User: The target is a Fido domain-containing protein.

Target sequence: MSTDREIVWLTSDLVQAFHAQQLKLFGGPPGIRDEGALESALGRPVNRVAYAEEAEVDLAELAAAYAFGIAKNHPFIDGNKRAALLALVTFLGLNDLDFLADEAEAVVMIRSLAAGEIDESGLTRWIRDNWPA

Starting nanobody, numbered sequentially along the chain: EVQLVESGGGLVQPGGSLRLSCAASGSFSDFDILAWYRQAPGKGRELVAGIFFGDETVYADSVKGRFTISRDNAKNTLYLQMNSLRPEDTAVYYCAFLRPPSLPSPGRTYWGQGTLVTVSS

Backbone model:
């Protein structure tokens, strides 16, 4: 029997709270560079599901969409790569999936995504390869 | 390990009030985000109210002015006071305590079992 769960989405307030906390821990100038860019990034995975007709979109794909949107849209003045990673991991955690990737590898993946060296599909595959046990 | 137990749900008429409680088996100091979510039939689970990083309260637009989140640190209990209830507020209400990841340590989200709130005449 399939028990499809409704998706728990990130909100702008939650992402901003995580971002601000990261700046407290690691430094960097605070603030949002582009509010529209943040809203667009957070809407990306929601729109993905809204336009999909079947269960073709899984949680790894949605987590990657969050990370891609933040890393590419660069909504914050600083800390966008860390915010992208936190959004990915937090989204999976809210949906009861413990993502257990190596920290150094996760940093490399997000840097590669931001540099255009991997695409959203590549990040999705990496998330699936680290899918929790 | 933390266990969360919600209570206070029930059947109430429109315009009525309920107070939800979420008792935690551990200290709030381990969590950066304390929140109430709800899930109406056929819908996704949505954030209702939260206390972020010890000081910022956040409310969904649909509940602002009617709901108040609060906590009692001595009892490790999170509360949601719900006033002026509407049929649209009918849902299972969940508390959630979040500790974001601090790599290499994975983050953790703990959910309660939920308490049903039905607003109907």
């Amino acid at each position: 029997m399939s028990t499809d769960r409704e998706i728990v989405w990130l909100t702008s307030d939650l992402v901003q709270a995580f971002h601000a906390q990261q700046l407290k821990l690691f430094g960097g100038p605070p603030g949002i560079r582009d509010e529209g860019a943040l809203e667009s990034a957070l809407g990306r995975p929601v729109n993905r599901v809204a336009y999909a007709e079947e269960a073709e979109v899984d949680l790894a794909e949605l987590a990657a969409a969050y990370a891609f949107g933040i890393a590419k849209n660069h909504p914050f003045i600083d800390g966008n790569k860390r915010a992208a990673l936190l959004a990915l991991v937090t989204f999976l955690g809210l949906n009861d999936l413990d993502f257990l990737a190596d920290e150094a590898e996760a940093v490399v993946m997000i840097r590669s995504l931001a540099a255009g060296e991997i695409d959203e599909s590549g990040l999705t595959r990496w998330i699936r390869d680290n899918w929790p046990a | 390990e933390v266990q969360l137990v919600e209570s206070g749900g029930g059947l109430v008429q429109p315009g009525g009030s309920l107070r939800l409680s979420c008792a935690a088996s551990g200290s709030f100091s381990d969590f950066d985000i304390l929140a109430w979510y709800r899930q109406a039939p056929g819908k996704g689970r949505e954030l209702v109210a939260g206390i972020f990083f010890g000081d910022e309260t956040v409310y969904a637009d649909s509940v602002k002015g009617r709901f108040t989140i609060s906590r009692d640190n001595a009892k490790n209990t999170l509360y949601l006071q719900m006033n002026s209830l509407r049929p649209e507020d009918t849902a299972v209400y969940y508390c959630a305590f979040l500790r974001p990841p601090s790599l290499p340590s994975p983050g953790r989200t703990y959910w309660g079992q939920g308490t049903l709130v039905t607003v109907s005449s």

Model: All structures and binding effects here are computed, and would need confirming by experiment.

User: What happens with threonine, tryptophan and arginine in place of the binder's Ile33, Phe52 and Leu103?

Model: On the target, Ile33 touches Phe18; Phe52 meets Asp13, Leu14 and Ala17; and Leu103 meets Leu85 and Glu103. Predicted binding is reduced. No reliable pose emerges to show which replacement matters.

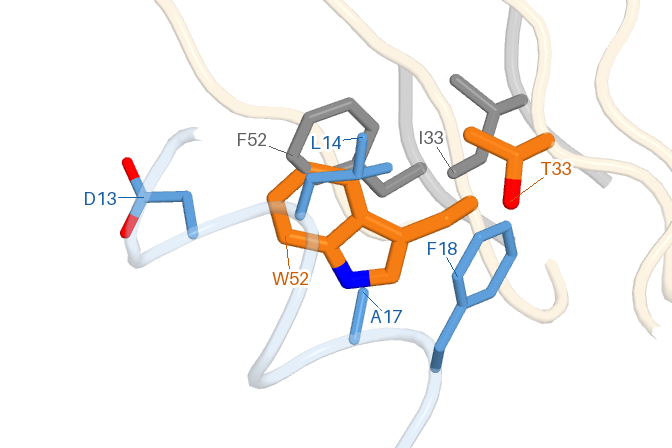
Binder Trp52 and Thr33 near target Asp13, Leu14, Ala17 and Phe18, with old side chains gray, new ones orange and target residues blue. Throughout, dashed lines are the polar contacts of just the one model drawn; some don't hold up in repeat predictions, and the text doesn't count them.

User: And threonine, leucine and lysine in place of Ile33, Pro104 and Arg108?

Model: Ile33 rests on target Phe18, Pro104 grazes target Glu103, and Arg108 forms a salt bridge with target Asp98. This comes out far behind the start in the prediction, with its placement uncertain. Both steps include Thr33, so polarity beside Phe18 may be costly.

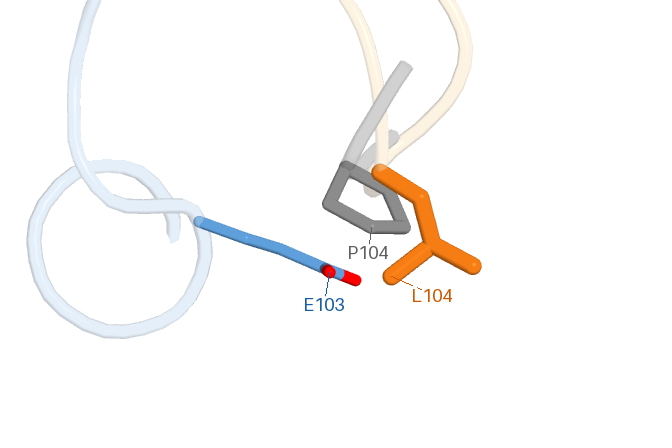
Leucine in place of Pro104, near target Glu103.

User: What about serine in place of Thr109?

Model: Thr109 lies against target Leu94. The predicted effect is negative, so the start remains the incumbent. There is no dependable pose, but threonine's methyl group may supply useful packing.

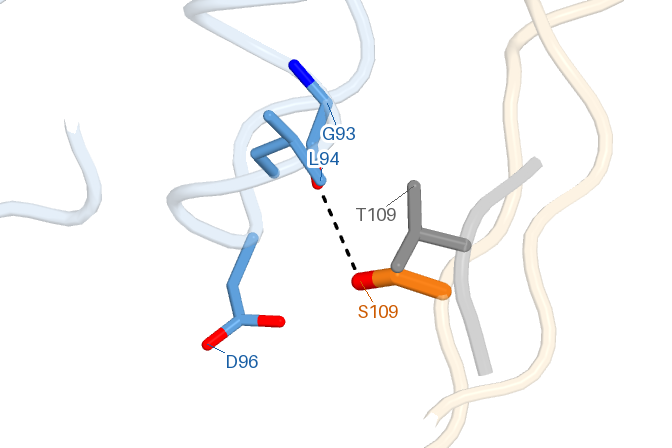
Serine in place of Thr109, near target Gly93, Leu94 and Asp96.

User: And leucines in place of Ile33, Ser105 and Gly107?

Model: Ile33 contacts target Phe18; the other two, in CDR3, have no stable partner. Predicted binding is greatly improved, making this the incumbent. The pose shifts, with Leu33 still on Phe18. Leu105 settles against target Val89, Phe99 and Ala101, while Leu107 brushes target Val89 and Gly93. Covering that hydrophobic patch probably helps, though no replacement is isolated.

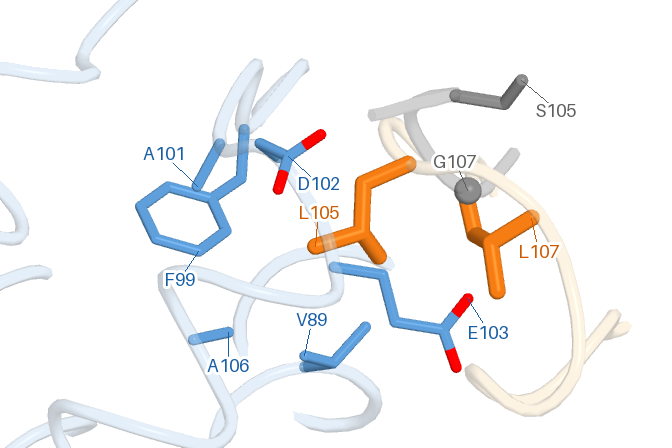
Leucines in place of Ser105 and Gly107 near target Val89, Phe99 and Ala101, with the old binder overlaid on the new pose.

User: What about glutamate, leucine and serine in place of Leu33, Glu56 and Pro106?

Model: On the target, Leu33 touches Phe18, Glu56 bonds to Gln21 and Lys24, and Pro106 meets Leu100. This design is much less likely to bind, by the model. Its pose is unresolved; putting charge beside an aromatic ring and removing a salt bridge could both hurt.

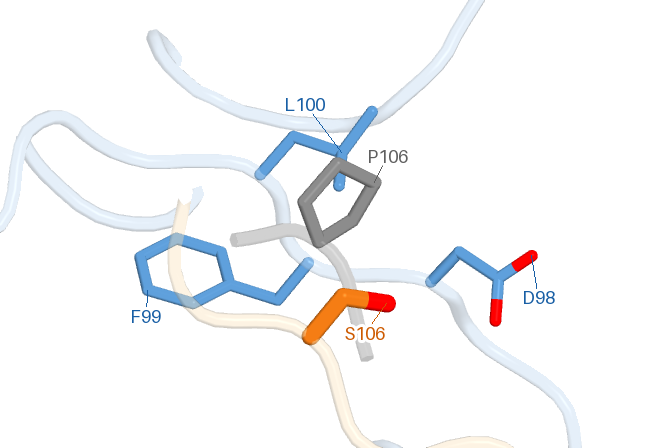
Serine in place of Pro106, near target Asp98, Phe99 and Leu100.

User: How does valine fare in place of Phe52?

Model: This CDR2 ring covers Ala17, Phe18 and Gln21 on a target helix. Predicted binding is essentially unchanged, and the incumbent stays. Valine still reaches Ala17 and Phe18, suggesting a smaller hydrophobe suffices, although binder Glu56 loses its hydrogen bond to Gln21.

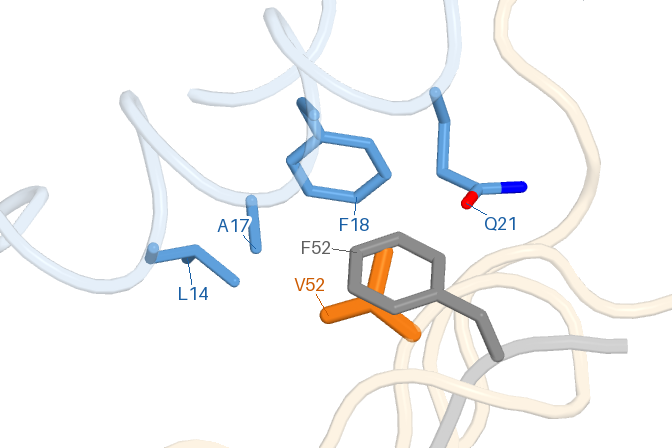
Valine in place of Phe52, near target Leu14, Ala17, Phe18 and Gln21.

User: And tryptophan in place of Phe52?

Model: Starting from those same helix contacts, predicted binding is reduced. Tryptophan keeps them all. Binder Glu56 loses its hydrogen bond, but it does so with valine too, so the contacts leave this unexplained. The larger ring may fit less comfortably.

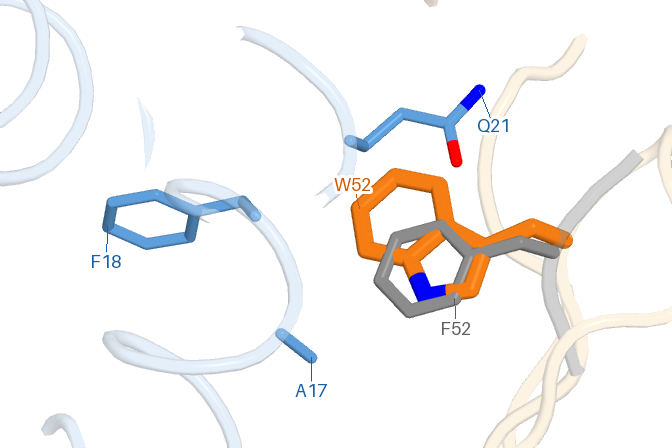
Tryptophan in place of Phe52, near target Ala17, Phe18 and Gln21.

User: What about tyrosine in place of Arg108?

Model: Arg108 pairs with target Asp98. The prediction is about level, so arginine stays. Tyrosine finds no lasting contact, while binder Phe31 gains target Gln21 and Leu25. The salt bridge may be dispensable, or offset by packing elsewhere.

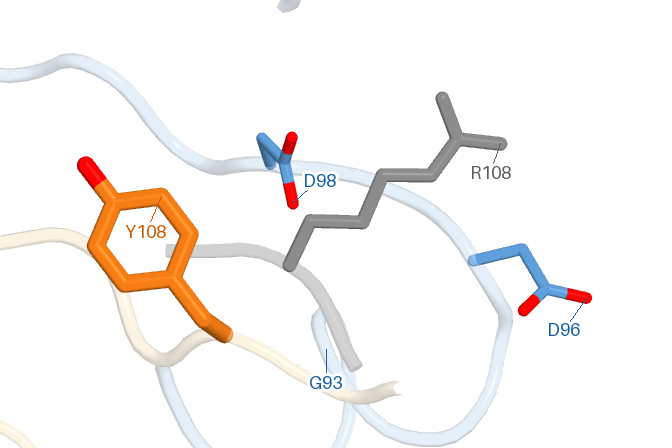
Tyrosine in place of Arg108, near target Gly93, Asp96 and Asp98.

User: And histidine, leucine and alanine in place of Val58, Pro100 and Ser102?

Model: Val58 meets target Asp13 and Ala17, Pro100 meets target Phe18, and Ser102 has no regular partner. The predicted effect is strongly negative. His58 only skims its neighbors, and Ala102 stays free. The new leucine reaches target Phe18 and Thr90, but binder Leu33 and Phe52 both lose Phe18. Disturbed packing around that ring is a plausible cause.

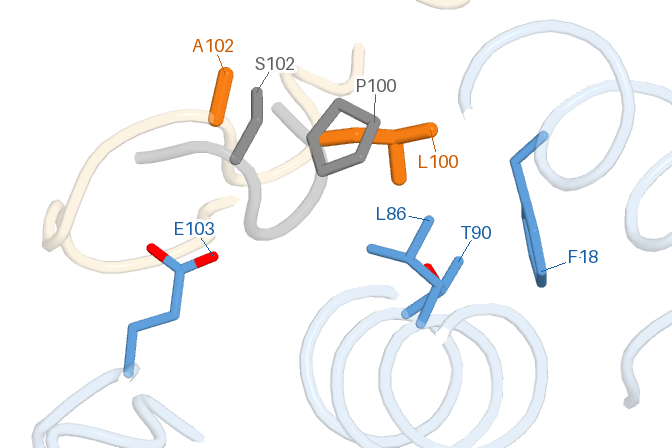
Leucine and alanine in place of Pro100 and Ser102, near target Phe18, Leu86, Thr90 and Glu103.

User: What does aspartate do in place of Gly54?

Model: Gly54, in CDR2, makes no persistent contact. Predicted binding is improved, and this becomes the incumbent. Asp54 hydrogen-bonds to target Gln21 and forms a salt bridge with target Lys24. A carboxylate at this polar spot apparently outweighs two losses: binder Glu56's bond to Gln21 and binder Arg108's salt bridge.

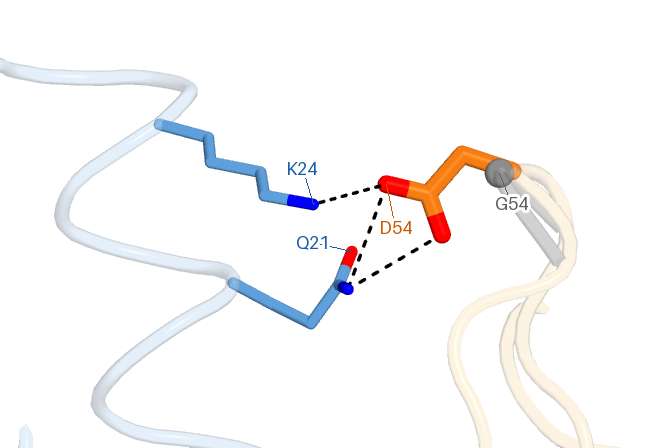
Aspartate in place of Gly54, near target Gln21 and Lys24.

User: And arginine, glutamine and glutamate in place of Pro101, Leu107 and Arg108?

Model: These touch target Leu86, Val89 and Asp98, respectively. The variant comes out behind in the prediction. Gln107 keeps Val89, but Arg101 has no steady partner and Glu108 sits near the negative Asp98. Lost packing and charge repulsion may both contribute.

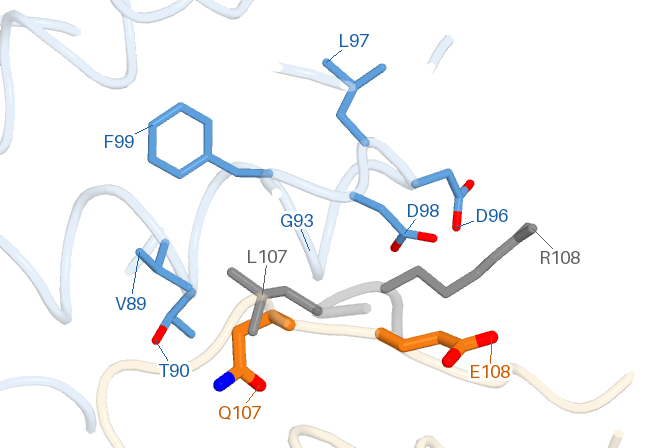
Glutamine and glutamate in place of Leu107 and Arg108, near target Val89, Gly93 and Asp98.

User: What about proline, leucine and serine in place of Val58, Pro101 and Arg108?

Model: On the target, Val58 contacts Asp13 and Ala17, Pro101 contacts Leu86, and Arg108 contacts Asp98. Predicted binding is sharply reduced. Pro58 retains only Ala17, Leu101 hardly reaches Leu86, and Ser108 loses touch. Thinner contact across several sites probably adds up.

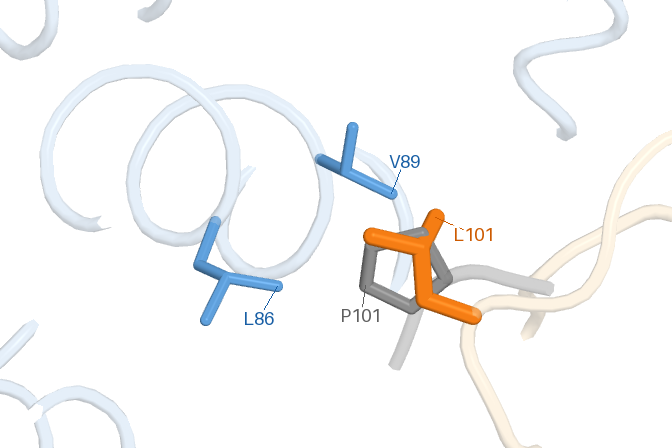
Leucine in place of Pro101, near target Leu86 and Val89.

User: And alanine, glutamine and methionine in place of Phe52, Pro101 and Arg108?

Model: Phe52 covers target Ala17, Phe18 and Gln21, while the others meet target Leu86 and Asp98. By the model, this is far less likely to bind. No trustworthy pose results; alanine may be too small where valine suffices, but its share is unknown.

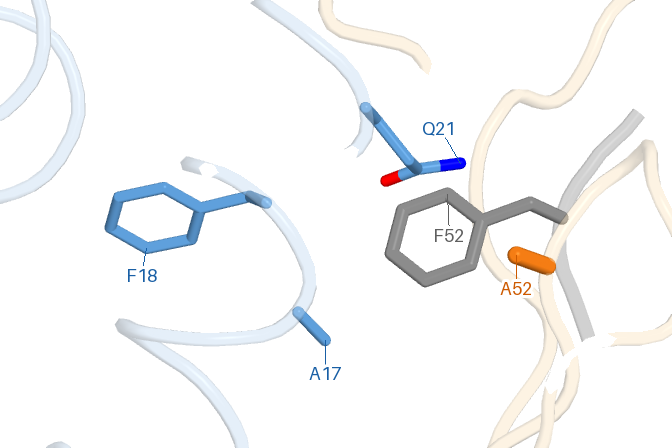
Alanine in place of Phe52, near target Ala17, Phe18 and Gln21.

User: What about aspartate, leucine and valine in place of Glu56, Pro101 and Thr109?

Model: Glu56 pairs with target Lys24, and Pro101 touches target Leu86. Thr109 hydrogen-bonds to the target backbone at Gly93 and Leu94, also leaning on Leu94. This step comes out ahead in the prediction and is carried forward. Asp56 keeps the salt bridge, and Val109 lies against Gly93 and Leu94 without those hydrogen bonds. Leu101 meets target Gln21 and makes a backbone hydrogen bond to target Gln22. Since the earlier design with Leu101 falls far behind, any benefit from it may depend on context.

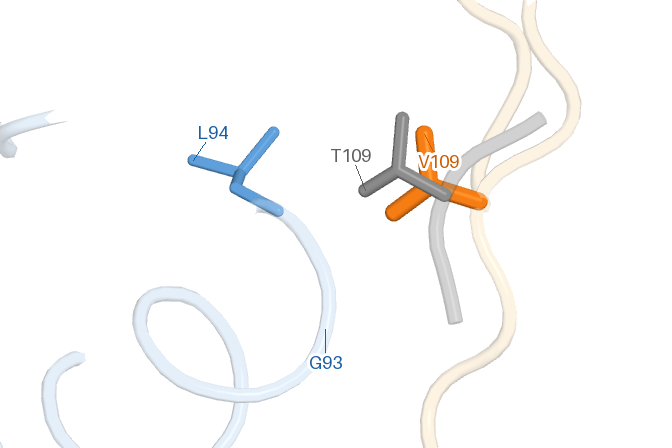
Valine in place of Thr109, near target Gly93 and Leu94.

User: And lysine, methionine and arginine in place of Leu101, Leu103 and Leu105?

Model: On the target, Leu101 engages Gln21 and Gln22; Leu103 meets Leu85 and Leu86; and Leu105 covers Val89, Phe99, Ala101 and Glu103. The predicted effect is negative. Lys101 grazes target Leu25, Met103 meets target Arg82 and Leu85, and Arg105 keeps only Glu103. Uncovering the hydrophobic patch is a likely cost.

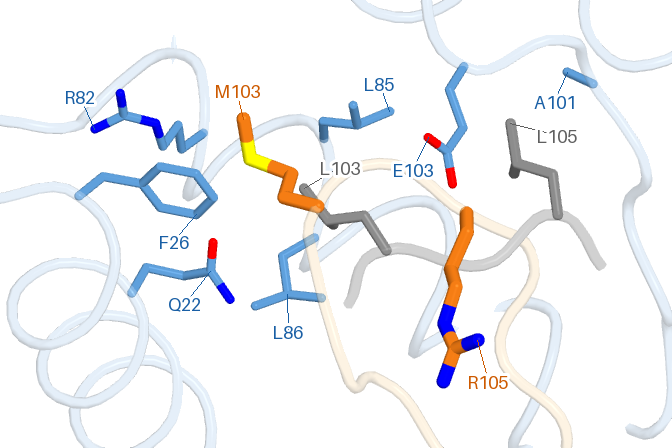
Arginine and methionine in place of Leu105 and Leu103, near target Arg82, Leu85, Leu86 and Glu103.

User: Which design is best overall, and what does this target want?

Model: The incumbent, far ahead of the start in the prediction and with a confidently modelled interface, carries Leu33, Asp54, Asp56, Leu101, Leu105, Leu107 and Val109.

Its sequence: EVQLVESGGGLVQPGGSLRLSCAASGSFSDFDLLAWYRQAPGKGRELVAGIFFDDDTVYADSVKGRFTISRDNAKNTLYLQMNSLRPEDTAVYYCAFLRPLSLPLPLRVYWGQGTLVTVSS

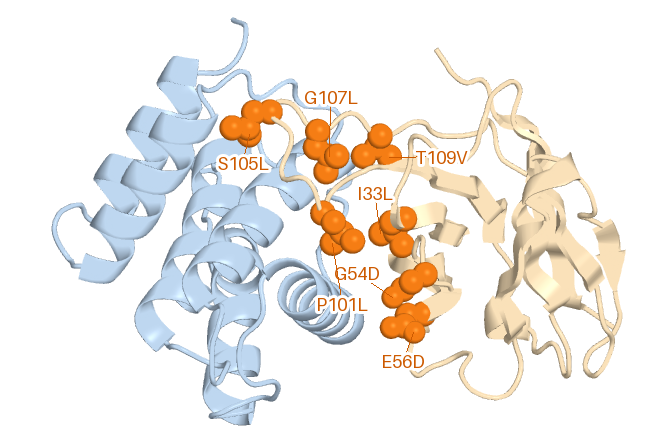
The final complex, with the target pale blue, the binder pale orange and side chains that differ from the start as orange spheres.

The predictions favor hydrophobic cover over two target areas. Binder Leu33, Phe52 and Pro100 surround target Phe18, with valine tolerated at 52. In CDR3, leucines at 103, 105 and 107 and valine at 109 cover target Leu85, Leu86, Val89, Leu94 and Phe99. They also favor acidic side chains at binder 54 and 56 facing target Lys24, and keeping binder Val58 against target Asp13 and Ala17.

In the binder, they disfavor tryptophan at 52 and serine at 109. Less certainly, because those replacements come in groups, they argue against polar residues at 33, positive charges at 101 and 105, and an acid at 108 beside target Asp98.